Client: The target is a phage tail fiber protein from Nocardiopsaceae, possibly just one domain of it: MAFTNNLFHPMLSAAASTAVEASLHTAAPDGDGSDEVSGGEYERLPVSWESPAGGSIAATGELAFSTPAMTGDTEVTHVGLRDAEGNWLGPVPLAQAQPSPTPSVVTVEPLVLDMAAGVATARARVKKK

The starting nanobody, numbered sequentially along its chain, is: QVQLVESGGGLVQAGGSLRLSCAASGYTDSILAMGWFRQAPGKEREGVAAMGVRGSMTLYADSVKGRFTISRDKGKNTVYLQMDSLKPEDTATYYCAAMVRLPDGSLEVQWGQGTQVTVSS

Predicted complex (target, then binder):
Amino acid sequence: MAFTNNLFHPMLSAAASTAVEASLHTAAPDGDGSDEVSGGEYERLPVSWESPAGGSIAATGELAFSTPAMTGDTEVTHVGLRDAEGNWLGPVPLAQAQPSPTPSVVTVEPLVLDMAAGVATARARVKKK
Amino acid sequence: QVQLVESGGGLVQAGGSLRLSCAASGYTDSILAMGWFRQAPGKEREGVAAMGVRGSMTLYADSVKGRFTISRDKGKNTVYLQMDSLKPEDTATYYCAAMVRLPDGSLEVQWGQGTQVTVSS
Repeated sequence: MAFTNNLFHPMLSAAASTAVEASLHTAAPDGDGSDEVSGGEYERLPVSWESPAGGSIAATGELAFSTPAMTGDTEVTHVGLRDAEGNWLGPVPLAQAQPSPTPSVVTVEPLVLDMAAGVATARARVKKK
Repeated sequence: QVQLVESGGGLVQAGGSLRLSCAASGYTDSILAMGWFRQAPGKEREGVAAMGVRGSMTLYADSVKGRFTISRDKGKNTVYLQMDSLKPEDTATYYCAAMVRLPDGSLEVQWGQGTQVTVSS
């Protein structure tokens, strides 16, 4: 039975609200959130969500992660999501991988769960510290 | 796959109460939210209540606020719909739904088979 995406906006809000923490990863994470960035001033960040529109929901504002110096062949490729108990909820691939050859800030905006397109998406940019 | 089994429907007089249950089984780690929908004969299916599986967010249709309460069983993927002050217009088939994140990252809704609630005047 097919329904319009607007029917599911309340469930989409509830689903997104389950994801309260974001992390960065250097390869496609496995079911436990492997390949997470570590070191330097890197820490996971809290995430909150806007109201849904058009069958999608976006994280509020931007997520600005401090990233350590990483080797030239290591890049940030994914955002990971976790619930309030720390359980892994799955990865979101970045549209483009982001290097961090020196300590940097990797900013993720937007981070979107899109039921209409059937994908979760994220974009990031990097600035040297 | 996630399987959803509803129970608790039945016939009740106006002003009465019922409690619906929905038990999820299978790949339940993929569930992000669960909710209740209803469909009366000749009408479109409508959302009734929803909640995040591990969060505290709950959402209700305006027509049921203050009368219906969604809740969950910690440690299991079971949600409940406590329905109080029932009215004849609450008569419908009630469906449980789960919003799941598929392995490819997409979101999908999976449905139960439905349970009938009939409220007599």

Consultant: All structures and binding effects here are computed predictions, and it would take experiments to confirm them.

Client: What does the first step do, G to D at position 52 in the binder's CDR2?

Consultant: It ranks worse, so the parent sequence stays. G52 sits just within reach of the target's helical residues A14 and T18, and the aspartate variant has no reliable placement. A charged side chain may be hard to accommodate so close to the helix.

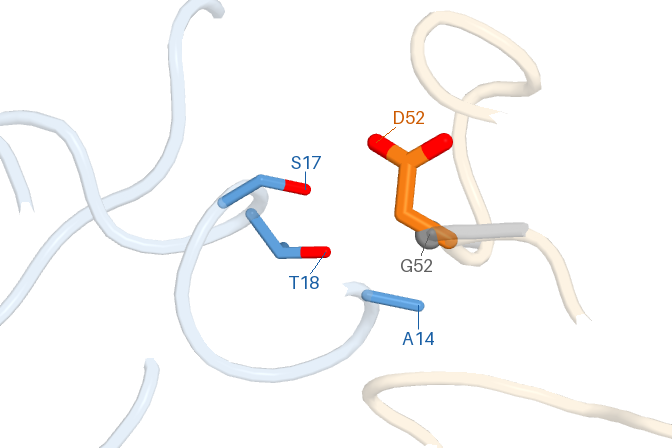
G to D at position 52 near target A14, S17 and T18, with the old side chain gray, the new one orange and target residues blue. Only one of the repeated predictions is pictured each time, with dashes for its possible hydrogen bonds; the description keeps to bonds found in a majority of the models.

Client: And G to R at position 52?

Consultant: This is predicted to bind far more weakly and is dropped. Again the binding geometry is uncertain. Since neither charge suits the spot beside target A14 and T18, space may be the issue.

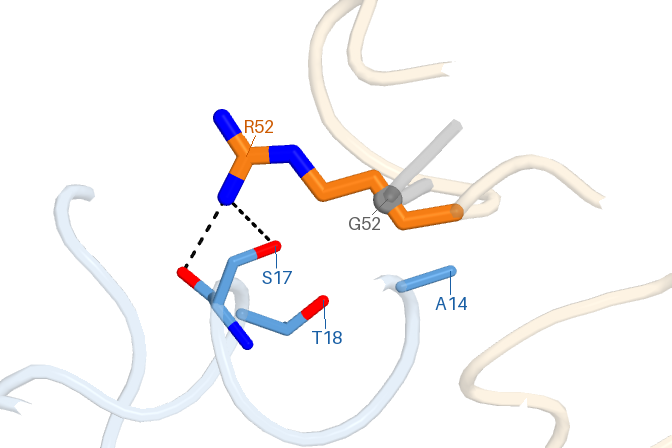
G to R at position 52, with target A14, S17 and T18.

Client: What about L to G at position 32, in CDR1?

Consultant: The variant ranks worse, and we keep leucine. Binder L32 rests against target A15 while its backbone hydrogen-bonds to T18. The glycine version cannot be placed with confidence, but it presumably gives up that nonpolar contact and loosens the loop.

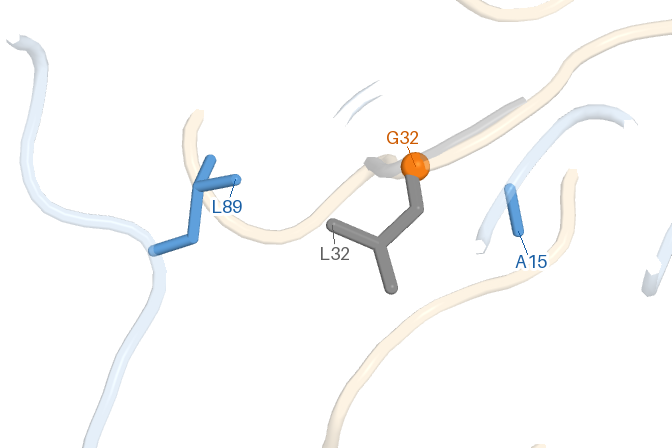
L to G at position 32, overlaid on the parent's pose near target A15 and L89.

Client: The next step pairs V to T at position 53 with M to F at position 99.

Consultant: The pair is predicted to bind more tightly and becomes the parent sequence. In CDR2, either residue at 53 only grazes target T18. In CDR3, F99 keeps methionine's contacts with target M11, L12 and M115 and adds A15, while binder L107 now meets target L113. An aromatic ring plausibly fills this hydrophobic patch better, though this step alone cannot separate the changes.

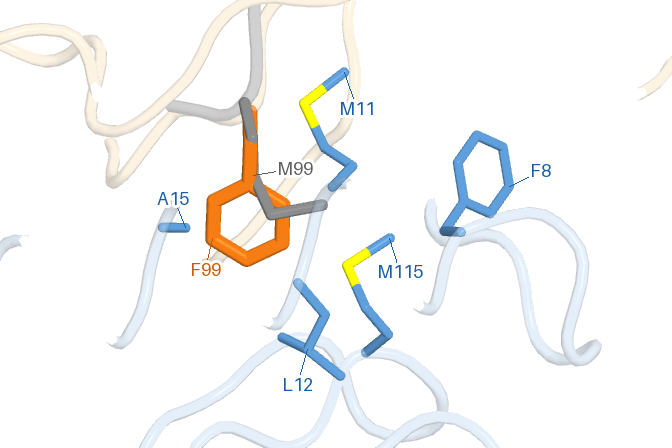
M to F at position 99, with target F8, M11, L12, A15 and M115.

Client: How does M to F at position 57 fare?

Consultant: It ranks far worse, so methionine stays. M57, in CDR2, lies against target S13 and S17. No dependable pose emerges with phenylalanine in this parent sequence, and the contacts don't explain why.

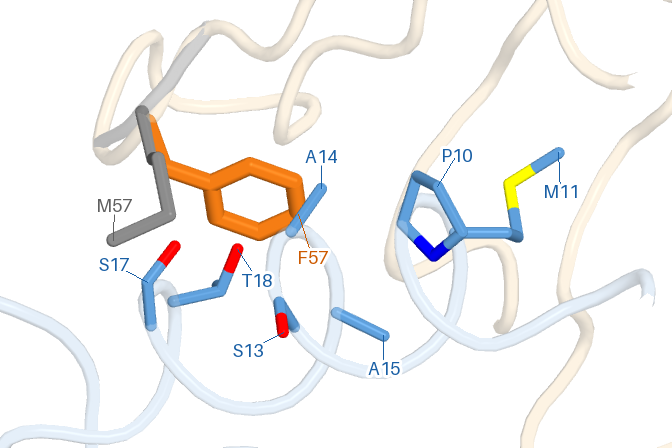
M to F at position 57, overlaid on the parent's pose beside the target helix from P10 to T18.

Client: And G to A at position 52?

Consultant: The ranking is about the same, and glycine is retained. Alanine makes firmer contact with target A14, but binder L32 loses its backbone hydrogen bond to T18. There seems to be room for a methyl group, with gain and loss perhaps cancelling.

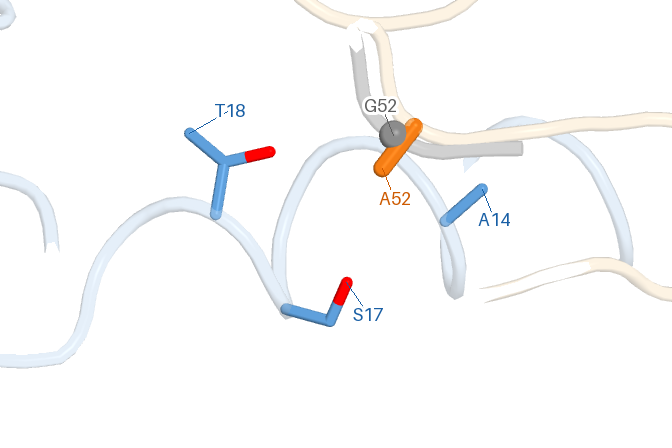
G to A at position 52, with target A14, S17 and T18.

Client: What happens with T to V at position 53?

Consultant: Predicted binding is essentially unchanged, so T53 remains. Valine has no consistent target contact, where threonine brushed T18. Elsewhere, contacts shuffle: binder F99 gains target F8, for instance, while binder R54 loses its packing against D83. This reversal suggests that F99 supplied the earlier paired improvement.

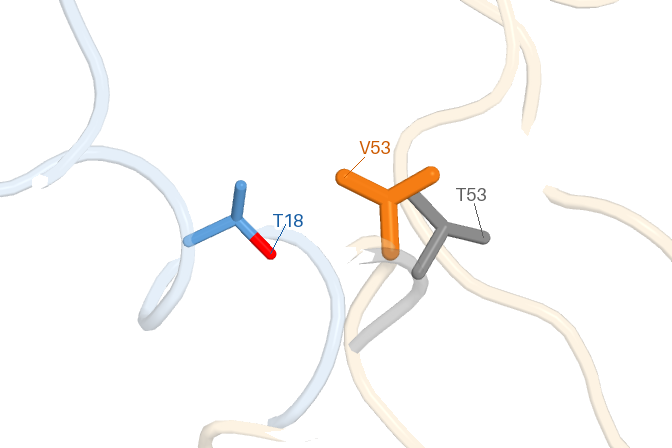
T to V at position 53, with target T18.

Client: How about G to V at position 52?

Consultant: It ranks far worse and is discarded. The model cannot settle on a binding arrangement. Valine branches right next to the backbone and probably crowds target A14 and T18, where alanine could still fit.

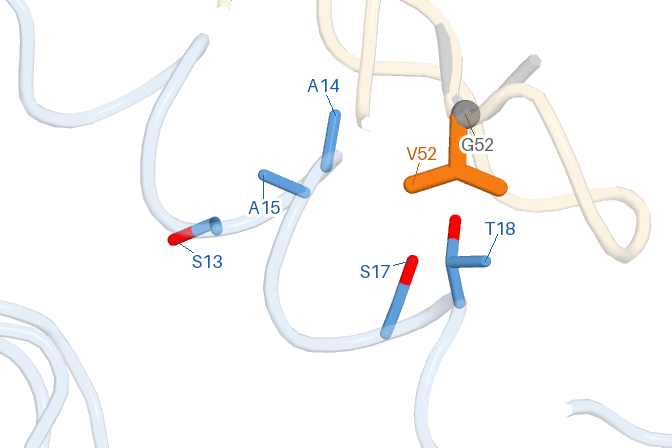
G to V at position 52, overlaid on the parent's pose near target S13, A14, A15, S17 and T18.

Client: And G to I at position 52?

Consultant: Much weaker binding is predicted, again without a trustworthy pose, so G52 stays. Charged and nonpolar residues larger than alanine have all lost ground here, which points to a narrow gap against the target helix.

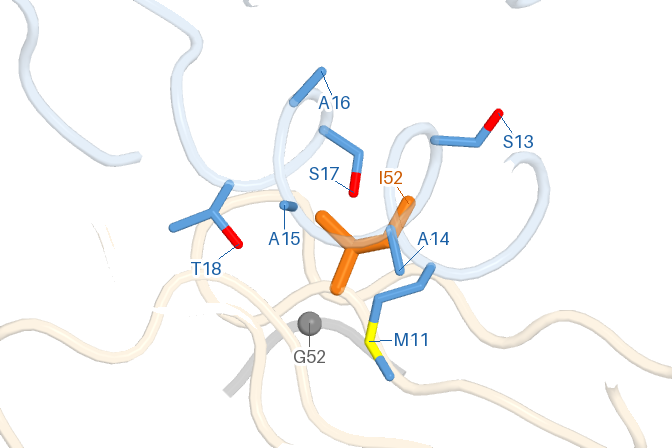
G to I at position 52, overlaid on the parent's pose near target M11 and S13 through T18.

Client: What about F to M at position 99 with L to I at position 107, both in CDR3?

Consultant: Together they rank far worse, and neither is kept. In the parent sequence, F99 covers the patch around target M11, while L107 contacts target L113, G118 and V119 and forms a backbone-to-backbone hydrogen bond with G118. The variant's placement is unresolved. Losing the ring probably hurts, and isoleucine's different branching may disturb the loop, but their shares are unknown.

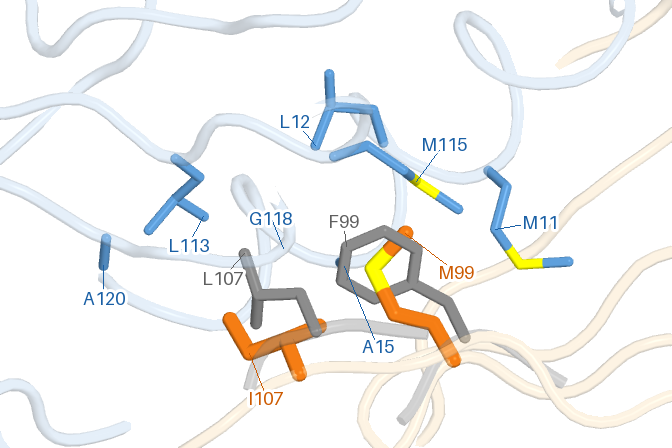
F to M at position 99 and L to I at position 107, with target M11, L12, A15, L113, M115, G118 and A120.

Client: Then F to V at position 99 with S to H at position 106?

Consultant: That combination is predicted to bind far more weakly, leaving the parent sequence as it is. No convincing complex emerges. Valine is probably too short to span target M11, L12, A15 and M115. Binder S106 only skims target G118, but histidine there could also contribute to the loss.

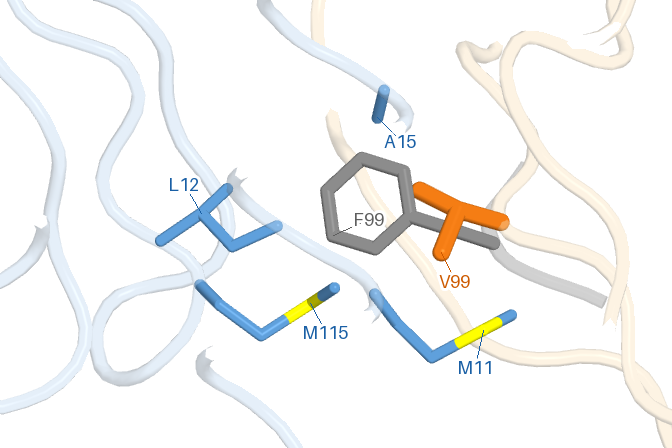
F to V at position 99, with target M11, L12, A15 and M115.

Client: What does G to R at position 105 do?

Consultant: It ranks far worse and is not carried forward. G105, in CDR3, lightly touches target G118, V119 and A120. With arginine the pose is in doubt. The loop may need glycine's flexibility or small size to approach this target strand.

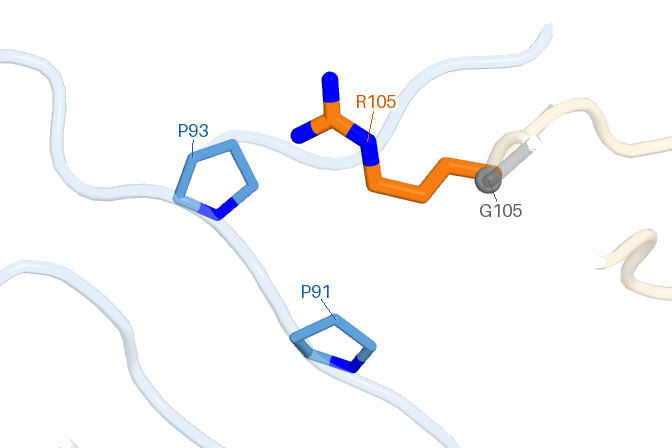
G to R at position 105, with target P91 and P93.

Client: And R to L at position 101, also in CDR3?

Consultant: This is predicted to bind far more tightly and gives us a new parent sequence. Arginine hydrogen-bonded to the backbone of target P91, whereas leucine nestles against G90. Binder G105 gains a backbone-to-backbone hydrogen bond with target A120, binder L107 reaches D114, and binder L32 reaches L89. A compact nonpolar side chain likely suits this largely nonpolar strand surface and lets the loop settle, outweighing the lost bond.

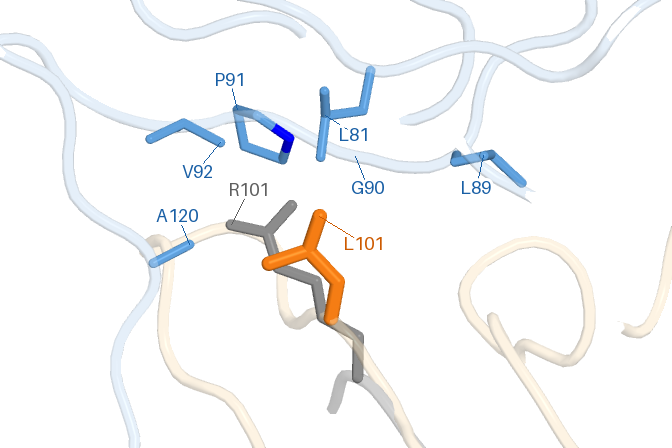
R to L at position 101, with target L81, L89, G90, P91, V92 and A120.

Client: What about A to G at position 33, in CDR1, with S to F at position 106?

Consultant: The pair ranks worse and is set aside. A33 sits snugly against target A14 and A15, while glycine only grazes M11 and A14. F106 gains firmer contact with target V119, but binder A50 loses target M11 and binder M57 loses S13. A looser hold on the helix may be the cost, though neither change is isolated.

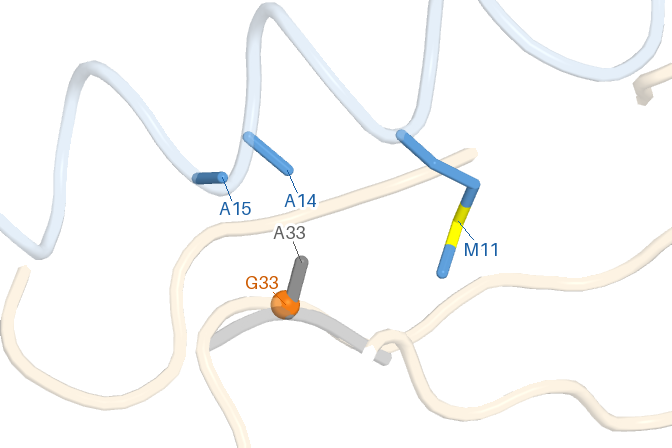
A to G at position 33, with target M11, A14 and A15.

Client: How does M to F at position 57 fare in the current parent sequence?

Consultant: Here it is predicted to bind more tightly, and we keep it. F57 retains target S13 and S17 and adds A14, which binder L59 stops touching. The flat ring plausibly fits over these small helix residues. The same change ranked far worse earlier, and the only difference now is L101, so a better-seated CDR3 may be what lets the ring help.

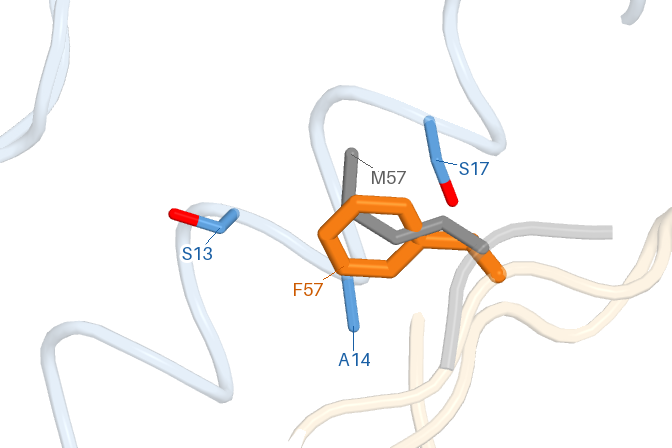
M to F at position 57, with target S13, A14 and S17.

Client: And R to H at position 54, in CDR2?

Consultant: It ranks worse, so arginine stays. R54 contacts target T18 and forms a salt bridge with D83. Histidine keeps T18 and touches A84 and E85, but the bridge is gone, probably because it is shorter and mostly uncharged.

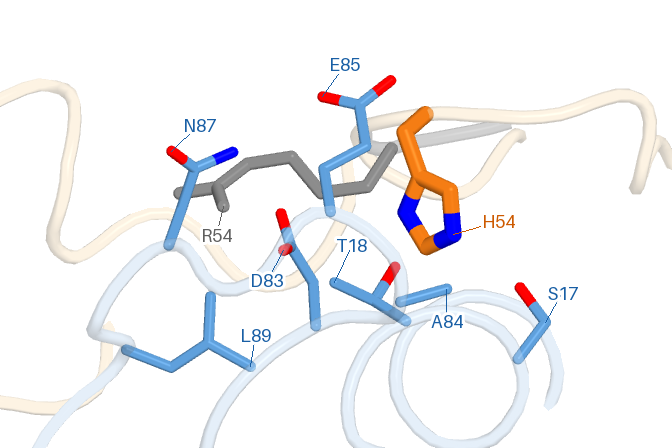
R to H at position 54, with target S17, T18, D83, A84, E85, N87 and L89.

Client: Which design is best overall?

Consultant: The one carrying T53, F57, F99 and L101. It ranks far better than the start, with a confidently predicted interface: QVQLVESGGGLVQAGGSLRLSCAASGYTDSILAMGWFRQAPGKEREGVAAMGTRGSFTLYADSVKGRFTISRDKGKNTVYLQMDSLKPEDTATYYCAAFVLLPDGSLEVQWGQGTQVTVSS

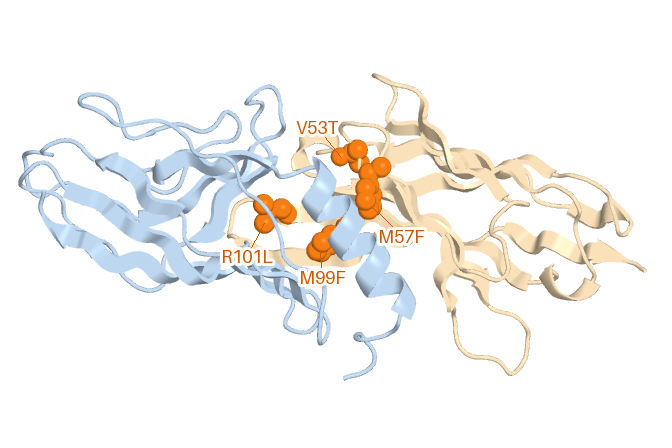
The whole final complex, with the target pale blue, the binder pale orange and side chains that differ from the start as orange spheres.

Client: What does this target want from a binder?

Consultant: The predictions favor nonpolar coverage of the target helix and neighboring strands. That means an aromatic ring at binder position 99 for target M11, L12, A15 and M115, leucine at 101 against G90, and, with L101 present, phenylalanine at 57 over S13, A14 and S17. They also favor keeping binder L32 and A33 against the helix, R54 for the salt bridge to target D83, and G105 and L107 for backbone bonds to target A120 and G118. Binder position 53 accepts threonine or valine.

They disfavor side chains larger than alanine at 52, glycine at 32, histidine at 54, and arginine at 101 or 105. Smaller residues at 33 or 99 and isoleucine at 107 also look risky, though those losses come from paired changes.